# Designing a nanobody against an OmpA-like domain

The target is an OmpA-like domain-containing protein from Alphaproteobacteria.

Target sequence: MRVNFAFDSAAIALDQKPALRQLCRIMEEMDIKLVRVIGHTDAVGGAAYNQQLSMLRAKEVTRFFADECHIALERLEAVGVGEQFLLNSGNPKADENRRVEFQAVS

Starting nanobody, numbered sequentially rather than by an antibody scheme: QVQLVESGGGLVQAGGSLRLSCAASGSIFDIILMGWYRQAPGKERELVAAIFLGTNIYYADSVKGRFTISRDNAKNTVYLQMNSLKPEDTAVYYCNFVAYGPSGGGTPLRDYWGKGTPVTVSS

A model of the two together, with the target as the first chain:
Amino acid sequence: MRVNFAFDSAAIALDQKPALRQLCRIMEEMDIKLVRVIGHTDAVGGAAYNQQLSMLRAKEVTRFFADECHIALERLEAVGVGEQFLLNSGNPKADENRRVEFQAVS
Amino acid sequence: QVQLVESGGGLVQAGGSLRLSCAASGSIFDIILMGWYRQAPGKERELVAAIFLGTNIYYADSVKGRFTISRDNAKNTVYLQMNSLKPEDTAVYYCNFVAYGPSGGGTPLRDYWGKGTPVTVSS
């Protein structure tokens, strides 16, 4: 599950917000106790910087859920993993590596 | 271009059953959410059932025990088995997917909706 980001940015693209709102509606109706939001980067730049950027991406999505969807913060966990788990390891600079993923933790 | 196509609606007597299907036409991958909504005349659209993150299933209280949601991952298809139908189940039923494209394509996350399939339950 992925939300894509522009290079060197944590901002959520406007065209991805409707899909995030649909996820909000489901999370409000279900009693999933925790949803983990996992931020990723591509392999451009230093590891420490990418760790911070990945955490900012995850936090931006959790803020969207809290602010726009009123999901309680204790139901959300932001995790940044930098470039450690590339989606496309054959092309470490590819756009699809810049993403946020979701996990349900019951 | 992705389209969701619902089928299986129609007219049925109270106590009867219908099975709705919704299939994606076009390239849709990594489906996060498969859901069924309904809208009766003059009412707001309401969530009926959903599968979220592969294994988390929701049913509205009004349909619990009567409706079953399921999916066929090989066909990108979601089903709604509707048993013990009541006149208050009369509505247009819509399927909804939240999904994104293949990993190499850069396709963003999108919500997709079908055009709806009418269900009428006569008393």

All structures and binding outcomes here are computed predictions, not measurements.

## Trial 1

The substitutions are Asn56→Tyr and Tyr58→Lys, in the binder's CDR2. Asn56 rests against target Met30 and Ile32, while Tyr58 contacts target Met30 and hydrogen-bonds to Glu29. The binder with both changes is predicted to outbind the starting design by far, and becomes the running best.

In a shifted pose, Tyr56 keeps the old contacts, reaches target Ala104 and Ser106, and hydrogen-bonds to the backbone of Met30 and Asp31. Lys58 lies against target Met30, and the binder's framework Tyr37 switches its hydrogen bond from target Gln22 to Glu29. A ring with a polar tip plausibly suits position 56, where nonpolar surface meets accessible backbone, though either substitution may contribute.

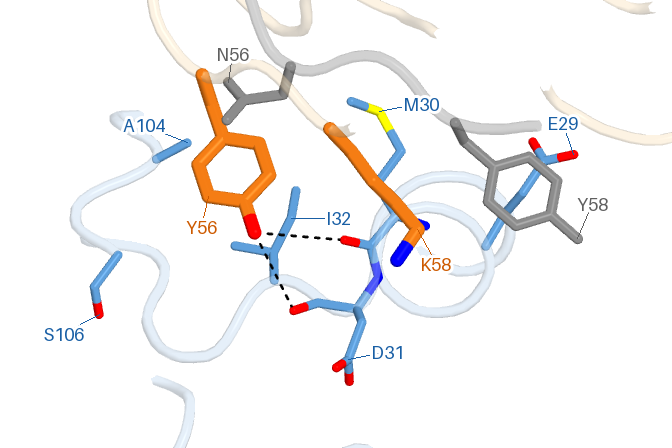
Asn56→Tyr and Tyr58→Lys, with old side chains gray, new ones orange, and target residues including Glu29, Met30 and Asp31 blue. Here and below, any dashes link polar atoms that lie close in one sampled model; some don't hold up in repeat predictions, and the text doesn't count them.

## Trial 2

Tyr56→Phe comes with Leu109→Phe and Arg110→Lys in CDR3. Tyr56 bonds to the target backbone, Leu109 sits against target Ala19 and Gln22, and Arg110 grazes Gln22. Were the binder to take these on, the predicted result would be a large loss of binding, so they are dropped.

No reliable pose emerges. Phenylalanine lacks the hydroxyl that tyrosine offers the backbone, which is one possible cause.

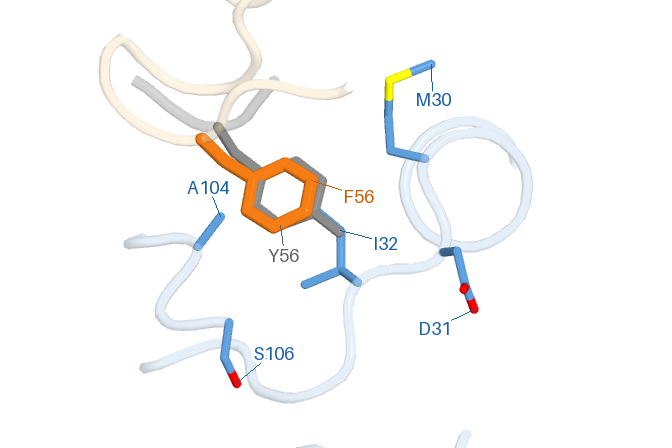
Tyr56→Phe with target Met30, Asp31, Ile32, Ala104 and Ser106.

## Trial 3

This trial pairs Ala50→Met in CDR2 with Leu109→Phe. Ala50 touches target Met30, and Leu109 meets the target helix at Ala19 and Gln22. With both in place, predicted binding falls sharply, and the running best stands.

The binder cannot be placed with confidence. Both side chains grow where contact already exists, so crowding is a reasonable guess.

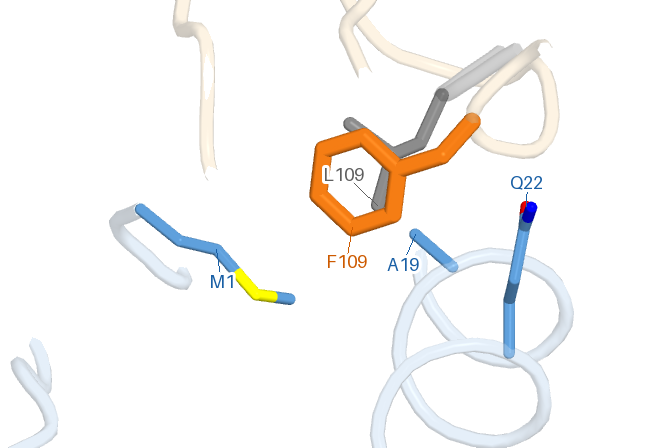
Leu109→Phe with target Met1, Ala19 and Gln22.

## Trial 4

Next are Tyr56→Ser and, in CDR3, Asp111→Leu. Tyr56 covers the patch around target Met30, while Asp111 hydrogen-bonds to target Gln22 and forms a salt bridge with Arg25. With these substitutions, the binder is expected to rank far below the running best, and neither is kept.

The pose moves. Ser56 still touches target Met30 and Ile32 but loses the backbone bonds and the reach to Ala104 and Ser106. Leu111 lies against target Pro18, Ala19 and Gln22. Lost polar interactions at either site could explain the decline.

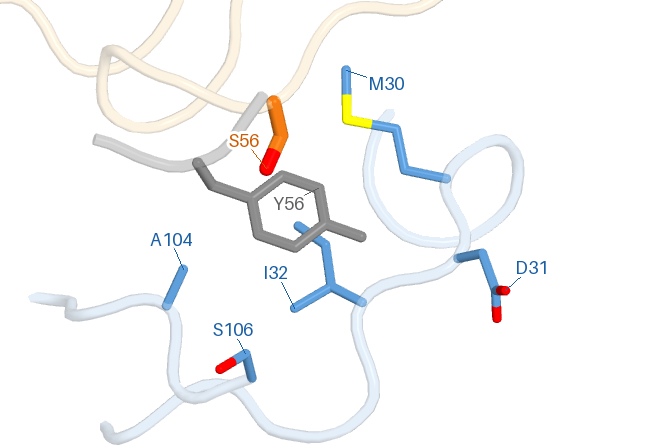
Tyr56→Ser beside target Met30, Asp31, Ile32, Ala104 and Ser106.

## Trial 5

Tyr56→Ser now accompanies Arg110→Ile. Tyr56 bonds to the backbone of target Met30 and Asp31, whereas Arg110 only brushes target Gln22. Relative to the running best, the pair greatly weakens the modelled association and is discarded.

There is no dependable pose to inspect. The serine shared with trial 4 is a suspect, but it is not tested alone.

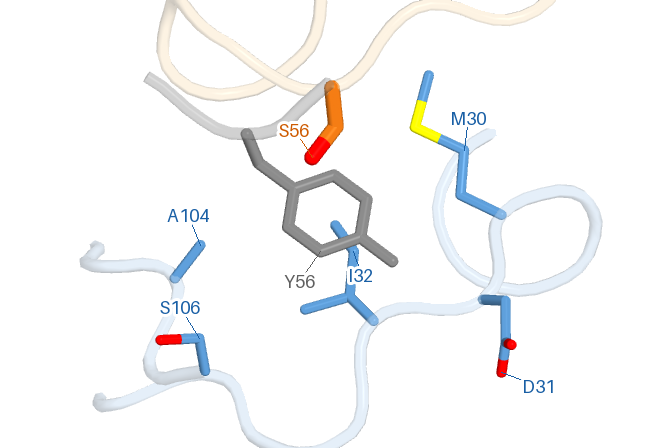
Tyr56→Ser with the target patch around Met30, Asp31 and Ile32.

## Trial 6

Leu33→Tyr in CDR1 joins Phe52→Ile in CDR2 and Leu109→Phe. Leu33 contacts target Ile26 and Met30; Phe52 spans target Leu23, Ile26, Met30, Ile32 and Ala104; Leu109 meets target Ala19 and Gln22. If tested, this variant is expected to come out far behind the running best, so it is set aside.

Its pose is uncertain. Shrinking one side chain while enlarging another may spoil the fit to the hydrophobic patch, and Phe109 has now appeared in three losing variants.

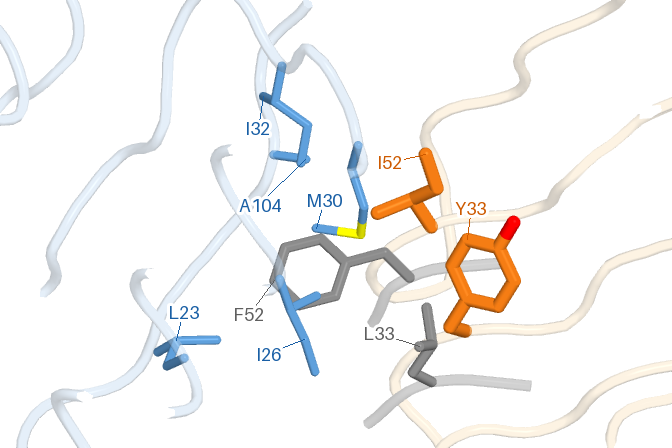
Phe52→Ile and Leu33→Tyr with target Leu23, Ile26, Met30, Ile32 and Ala104.

## Trial 7

The substitutions are Tyr56→Trp, Lys58→Ser and, in CDR3, Tyr100→His. Tyr56 and Lys58 both contact target Met30, and Tyr100 skims target Met1, Arg2 and Ala19. The binder with all three is predicted to underperform the running best by a wide margin, and is not kept.

Trp56 covers the same target residues as tyrosine but makes neither backbone bond. Ser58 still touches target Met30, His100 bonds to the backbone of target Arg2, and the pose changes. This suggests, without proving, that aromatic bulk alone is insufficient at position 56.

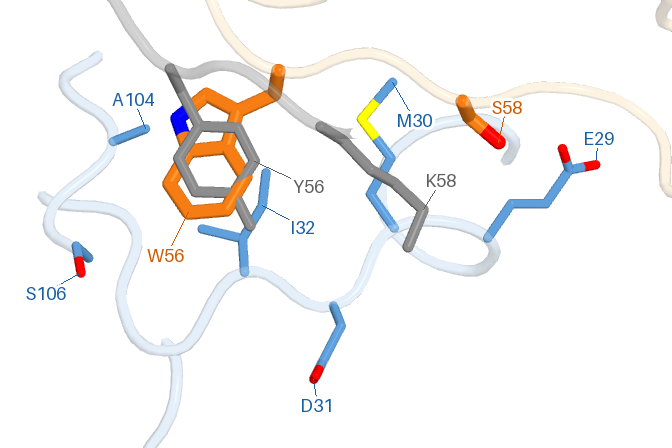
Tyr56→Trp and Lys58→Ser with target Glu29, Met30, Asp31 and Ile32.

## Trial 8

Asp30→Lys in CDR1 is combined with Tyr100→Ser. Asp30 forms a salt bridge with target Arg2, which Tyr100 touches lightly. Were the binder to adopt both, the computed result would be a large loss of binding, so the running best stays.

Lys30 rests on target Met1, Ser100 hardly reaches target Arg2, and the binder repositions. Charge reversal probably contributes, since it removes the salt bridge and puts a positive side chain near arginine.

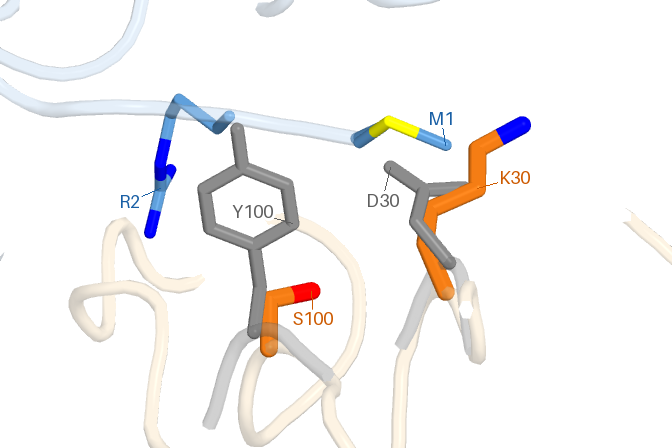
Tyr100→Ser and Asp30→Lys with target Met1 and Arg2, the old binder overlaid on the new pose.

## Trial 9

This trial makes Ala50→Tyr and Arg110→Tyr. Ala50 sits against target Met30, and Arg110 has only marginal contact with target Gln22. With the tyrosines in place, predicted binding falls steeply, and both are dropped.

No trustworthy pose is available to explain this. Together with trial 3, it hints that position 50 has little room for a large side chain.

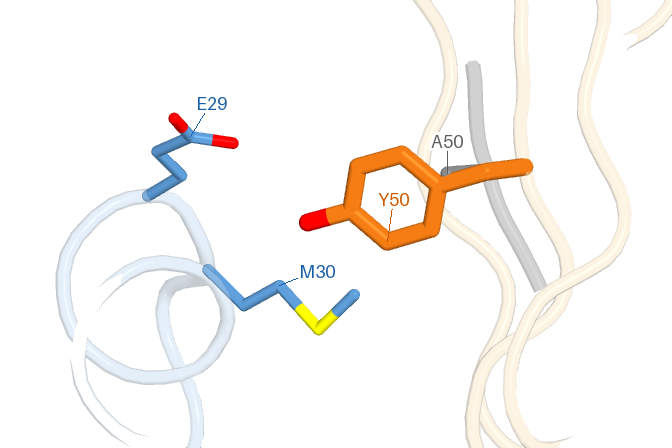
Ala50→Tyr with target Glu29 and Met30.

## Trial 10

The binder receives Ile32→Gln in CDR1 and Asp111→Glu. Its Ile32 contacts target Met1 and Ile26, and Asp111 engages target Gln22 and Arg25. With this pair, the binder is predicted to rank far below the running best, which is retained.

In an altered pose, Gln32 bonds to the backbone of target Met1 but leaves Ile26. Glu111 merely rests on target Pro18. Keeping a charge evidently need not keep a salt bridge, and either that loss or the reduced hydrophobic contact may matter.

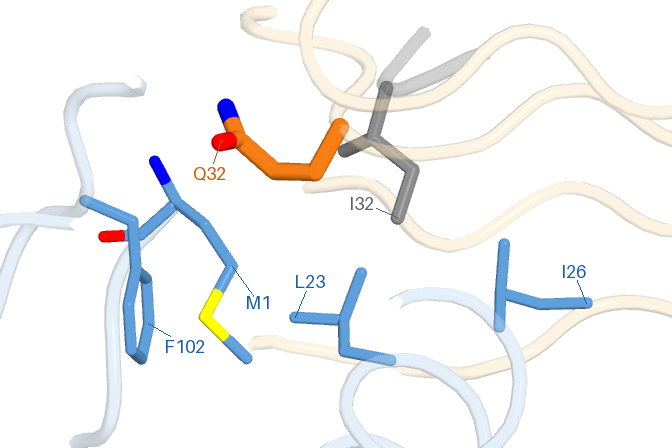
Binder Ile32→Gln with target Met1, Leu23, Ile26 and Phe102.

## Trial 11

Tyr56→Ser is paired with Thr107→Ala in CDR3. Tyr56 holds its patch around target Met30, while Thr107 has no lasting target contact. Relative to the running best, these changes greatly weaken the predicted association and are rejected.

The pose is unresolved. Because Thr107 has little contact to lose, removal of Tyr56 is the likelier cause, consistent with trials 4 and 5.

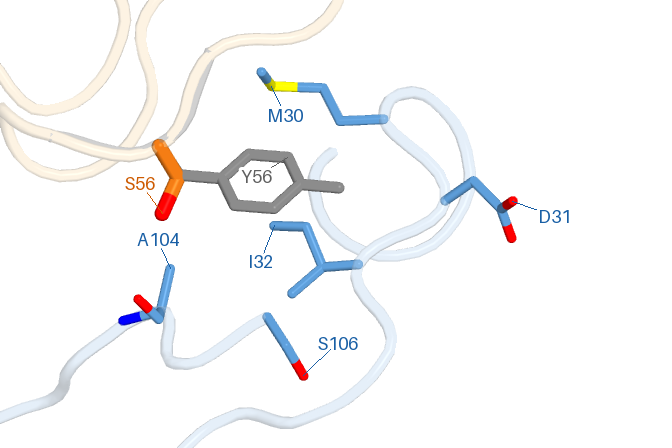
Tyr56→Ser with target Met30, Asp31 and Ile32, the variant overlaid on the earlier design's pose.

## Trial 12

Gly101→Thr and Thr107→Asn both alter CDR3 residues that lack steady contact with the target. If tested, the pair is expected to come out ahead of the running best, and it is carried forward.

Asn107 hydrogen-bonds to target Gln22, while Thr101 stays off the interface. Nearby packing rearranges, with binder Phe52 gaining target Met27 and losing Ala104. The amide's new bond may help, and replacing glycine may stiffen the loop, but these effects cannot be separated.

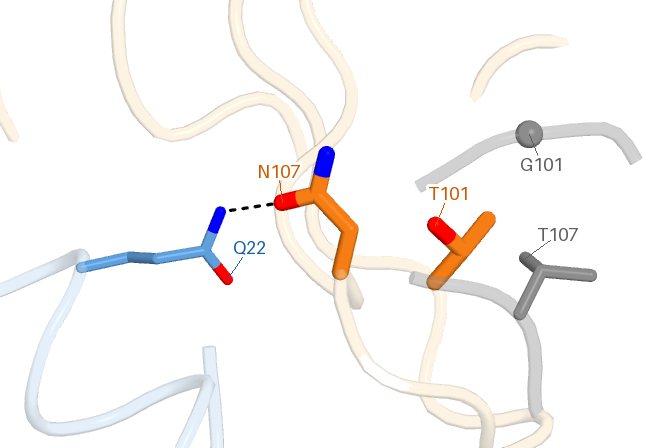
Thr107→Asn and Gly101→Thr with target Gln22, the old binder overlaid on the new pose.

## Trial 13

CDR3 takes Val98→Tyr, Tyr100→Gln and Pro102→Leu. Val98 just reaches target Ile26, Tyr100 lies against target Met1, and Pro102 has no regular partner. The binder with these substitutions is predicted to outbind the running best, and replaces it.

Tyr98 packs against target Gln22 and Ile26. Gln100 keeps target Met1 and bonds to the backbone of Arg2, while Leu102 makes no stable contact. Binder Asn107 trades target Gln22 for Asn4. Fuller packing on the helix and the added backbone bond are plausible contributors.

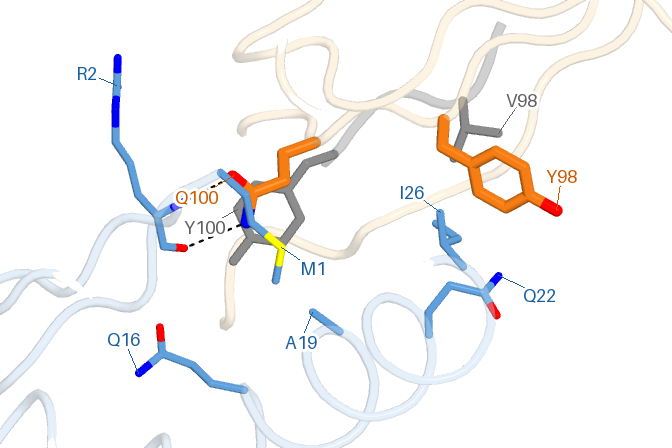
Tyr100→Gln and Val98→Tyr with target residues including Met1, Arg2, Gln22 and Ile26.

## Trial 14

Gly54→Glu in CDR2 accompanies Pro108→Tyr in CDR3. Neither old residue touches the target consistently. Were the binder to take on both, the predicted result would be an improvement in binding, so this becomes the running best.

Tyr108 rests on target Pro18, while Glu54 finds no steady partner. Target Arg2 regains its salt bridge with binder Asp30, and its backbone bonds to binder Asn107. Aromatic rings often pack well on proline, and removing the binder's own proline may also let CDR3 settle differently.

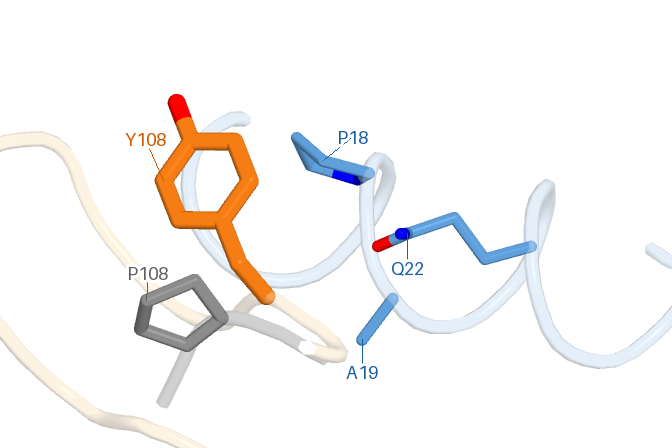
Pro108→Tyr with target Pro18, Ala19 and Gln22.

## Trial 15

Lys58→Tyr and Thr101→Gly restore two starting residues. Lys58 contacts target Met30, and Thr101 has no persistent contact. With both in place, modelled binding falls a long way, so Lys58 and Thr101 stay.

Tyr58 touches target Glu29 as well as Met30, but the pose shifts and binder Leu33 and Ala50 both lose that methionine. The ring may displace neighboring packing, or glycine may loosen CDR3.

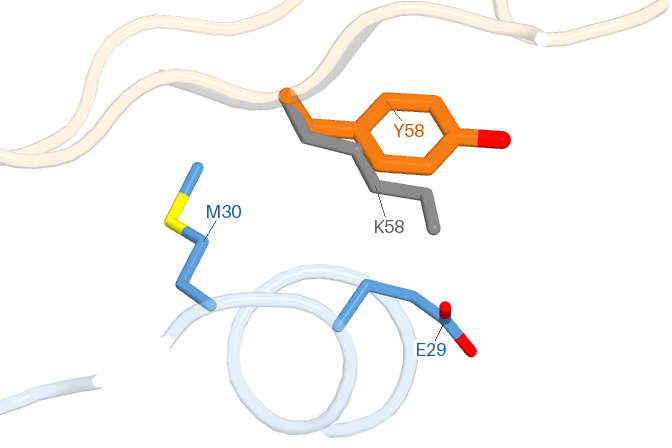
Lys58→Tyr with target Glu29 and Met30, the old binder overlaid on the new pose.

## Trial 16

The substitutions are Tyr56→Thr, Tyr98→His and Leu102→Arg. Tyr56 bonds to the backbone of target Met30 and Asp31, Tyr98 contacts target Ile26, and Leu102 grazes target Asn4. With all three, the binder is expected to rank far below the running best, and none is kept.

Thr56 only skims target Ile32, Ala104 and Ser106. His98 keeps target Ile26 and bonds to Gln22, while Arg102 has no stable contact. The lost packing and bonds at position 56 seem the likeliest cause.

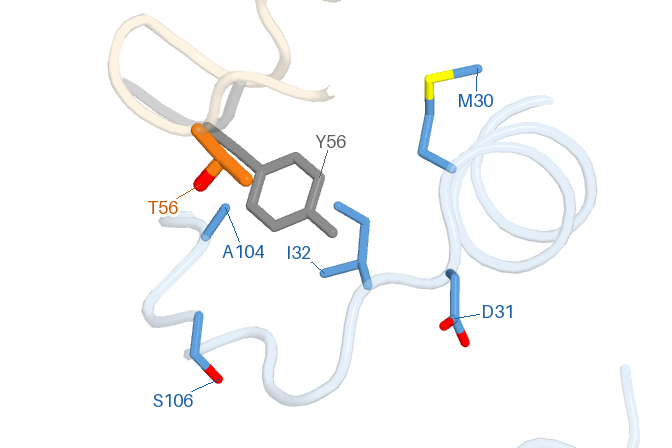
Tyr56→Thr with target Met30, Asp31, Ile32, Ala104 and Ser106.

## Trial 17

Lys58→Phe is combined with Asn107→Tyr. Lys58 rests on target Met30. Asn107 hydrogen-bonds to target Gln16 and the Arg2 backbone, and makes main-chain bonds with target Asp15 and Ala19. Relative to the running best, the pair greatly weakens the computed association and is dropped.

Phe58 contacts target Glu29 and Met30. Tyr107 moves to target Phe5, Val61 and Val100, with a main-chain bond to Val3. In this shifted pose, binder Tyr56 loses its backbone bonds. The new hydrophobic contacts apparently cannot repay the lost polar network, though either substitution could drive the shift.

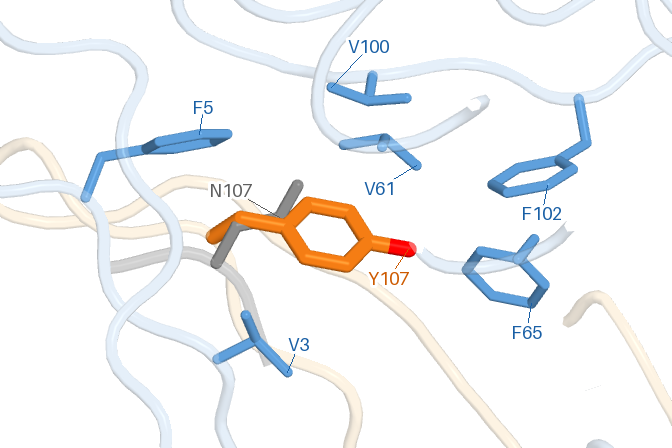
Asn107→Tyr with target Val3, Phe5, Val61 and Val100, the old binder overlaid on the new pose.

## The overall best design

The design from trial 14 is the best, with a confidently modelled interface and predicted binding far above the start. It carries Gly54→Glu, Asn56→Tyr, Tyr58→Lys, Val98→Tyr, Tyr100→Gln, Gly101→Thr, Pro102→Leu, Thr107→Asn and Pro108→Tyr.

Final sequence: QVQLVESGGGLVQAGGSLRLSCAASGSIFDIILMGWYRQAPGKERELVAAIFLETYIKYADSVKGRFTISRDNAKNTVYLQMNSLKPEDTAVYYCNFYAQTLSGGGNYLRDYWGKGTPVTVSS

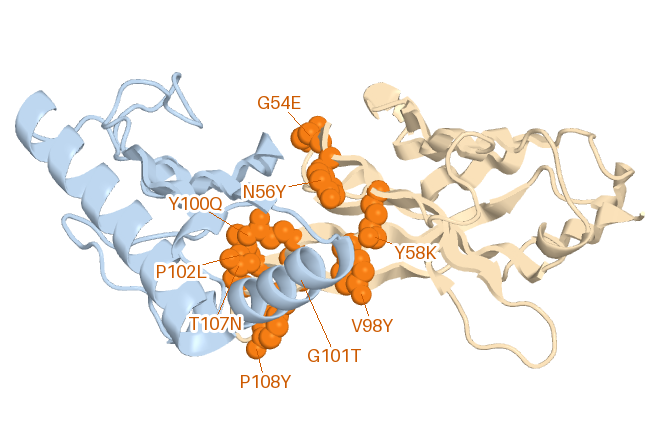
The final complex, with the target pale blue, the binder pale orange, and side chains that differ from the start as orange spheres.

## What this target wants from a binder

The predictions favor hydrophobic cover over target Leu23, Ile26, Met27, Met30 and Ile32, supplied by binder Phe52 with Leu33, Tyr98 and a small Ala50. Beside it, they favor tyrosine at binder position 56, which combines broad packing with bonds to the target backbone. Every variant replacing it with Phe, Trp, Ser or Thr fares far worse.

Elsewhere, the favored binder has an acidic Asp30 facing target Arg2, amides at 100 and 107 that bond to the target backbone, and Tyr37 bonded to target Glu29. An aromatic ring at 108 and leucine at 109 cover the target helix around Pro18 and Ala19.

The predictions disfavor binders with bulk at 50, aromatic rings at 58, phenylalanine at 109, a positive charge at 30, or shifts that pull Leu33 off target Met30. Since substitutions always come in groups, each single-position preference remains an inference, with tyrosine at 56 the best supported.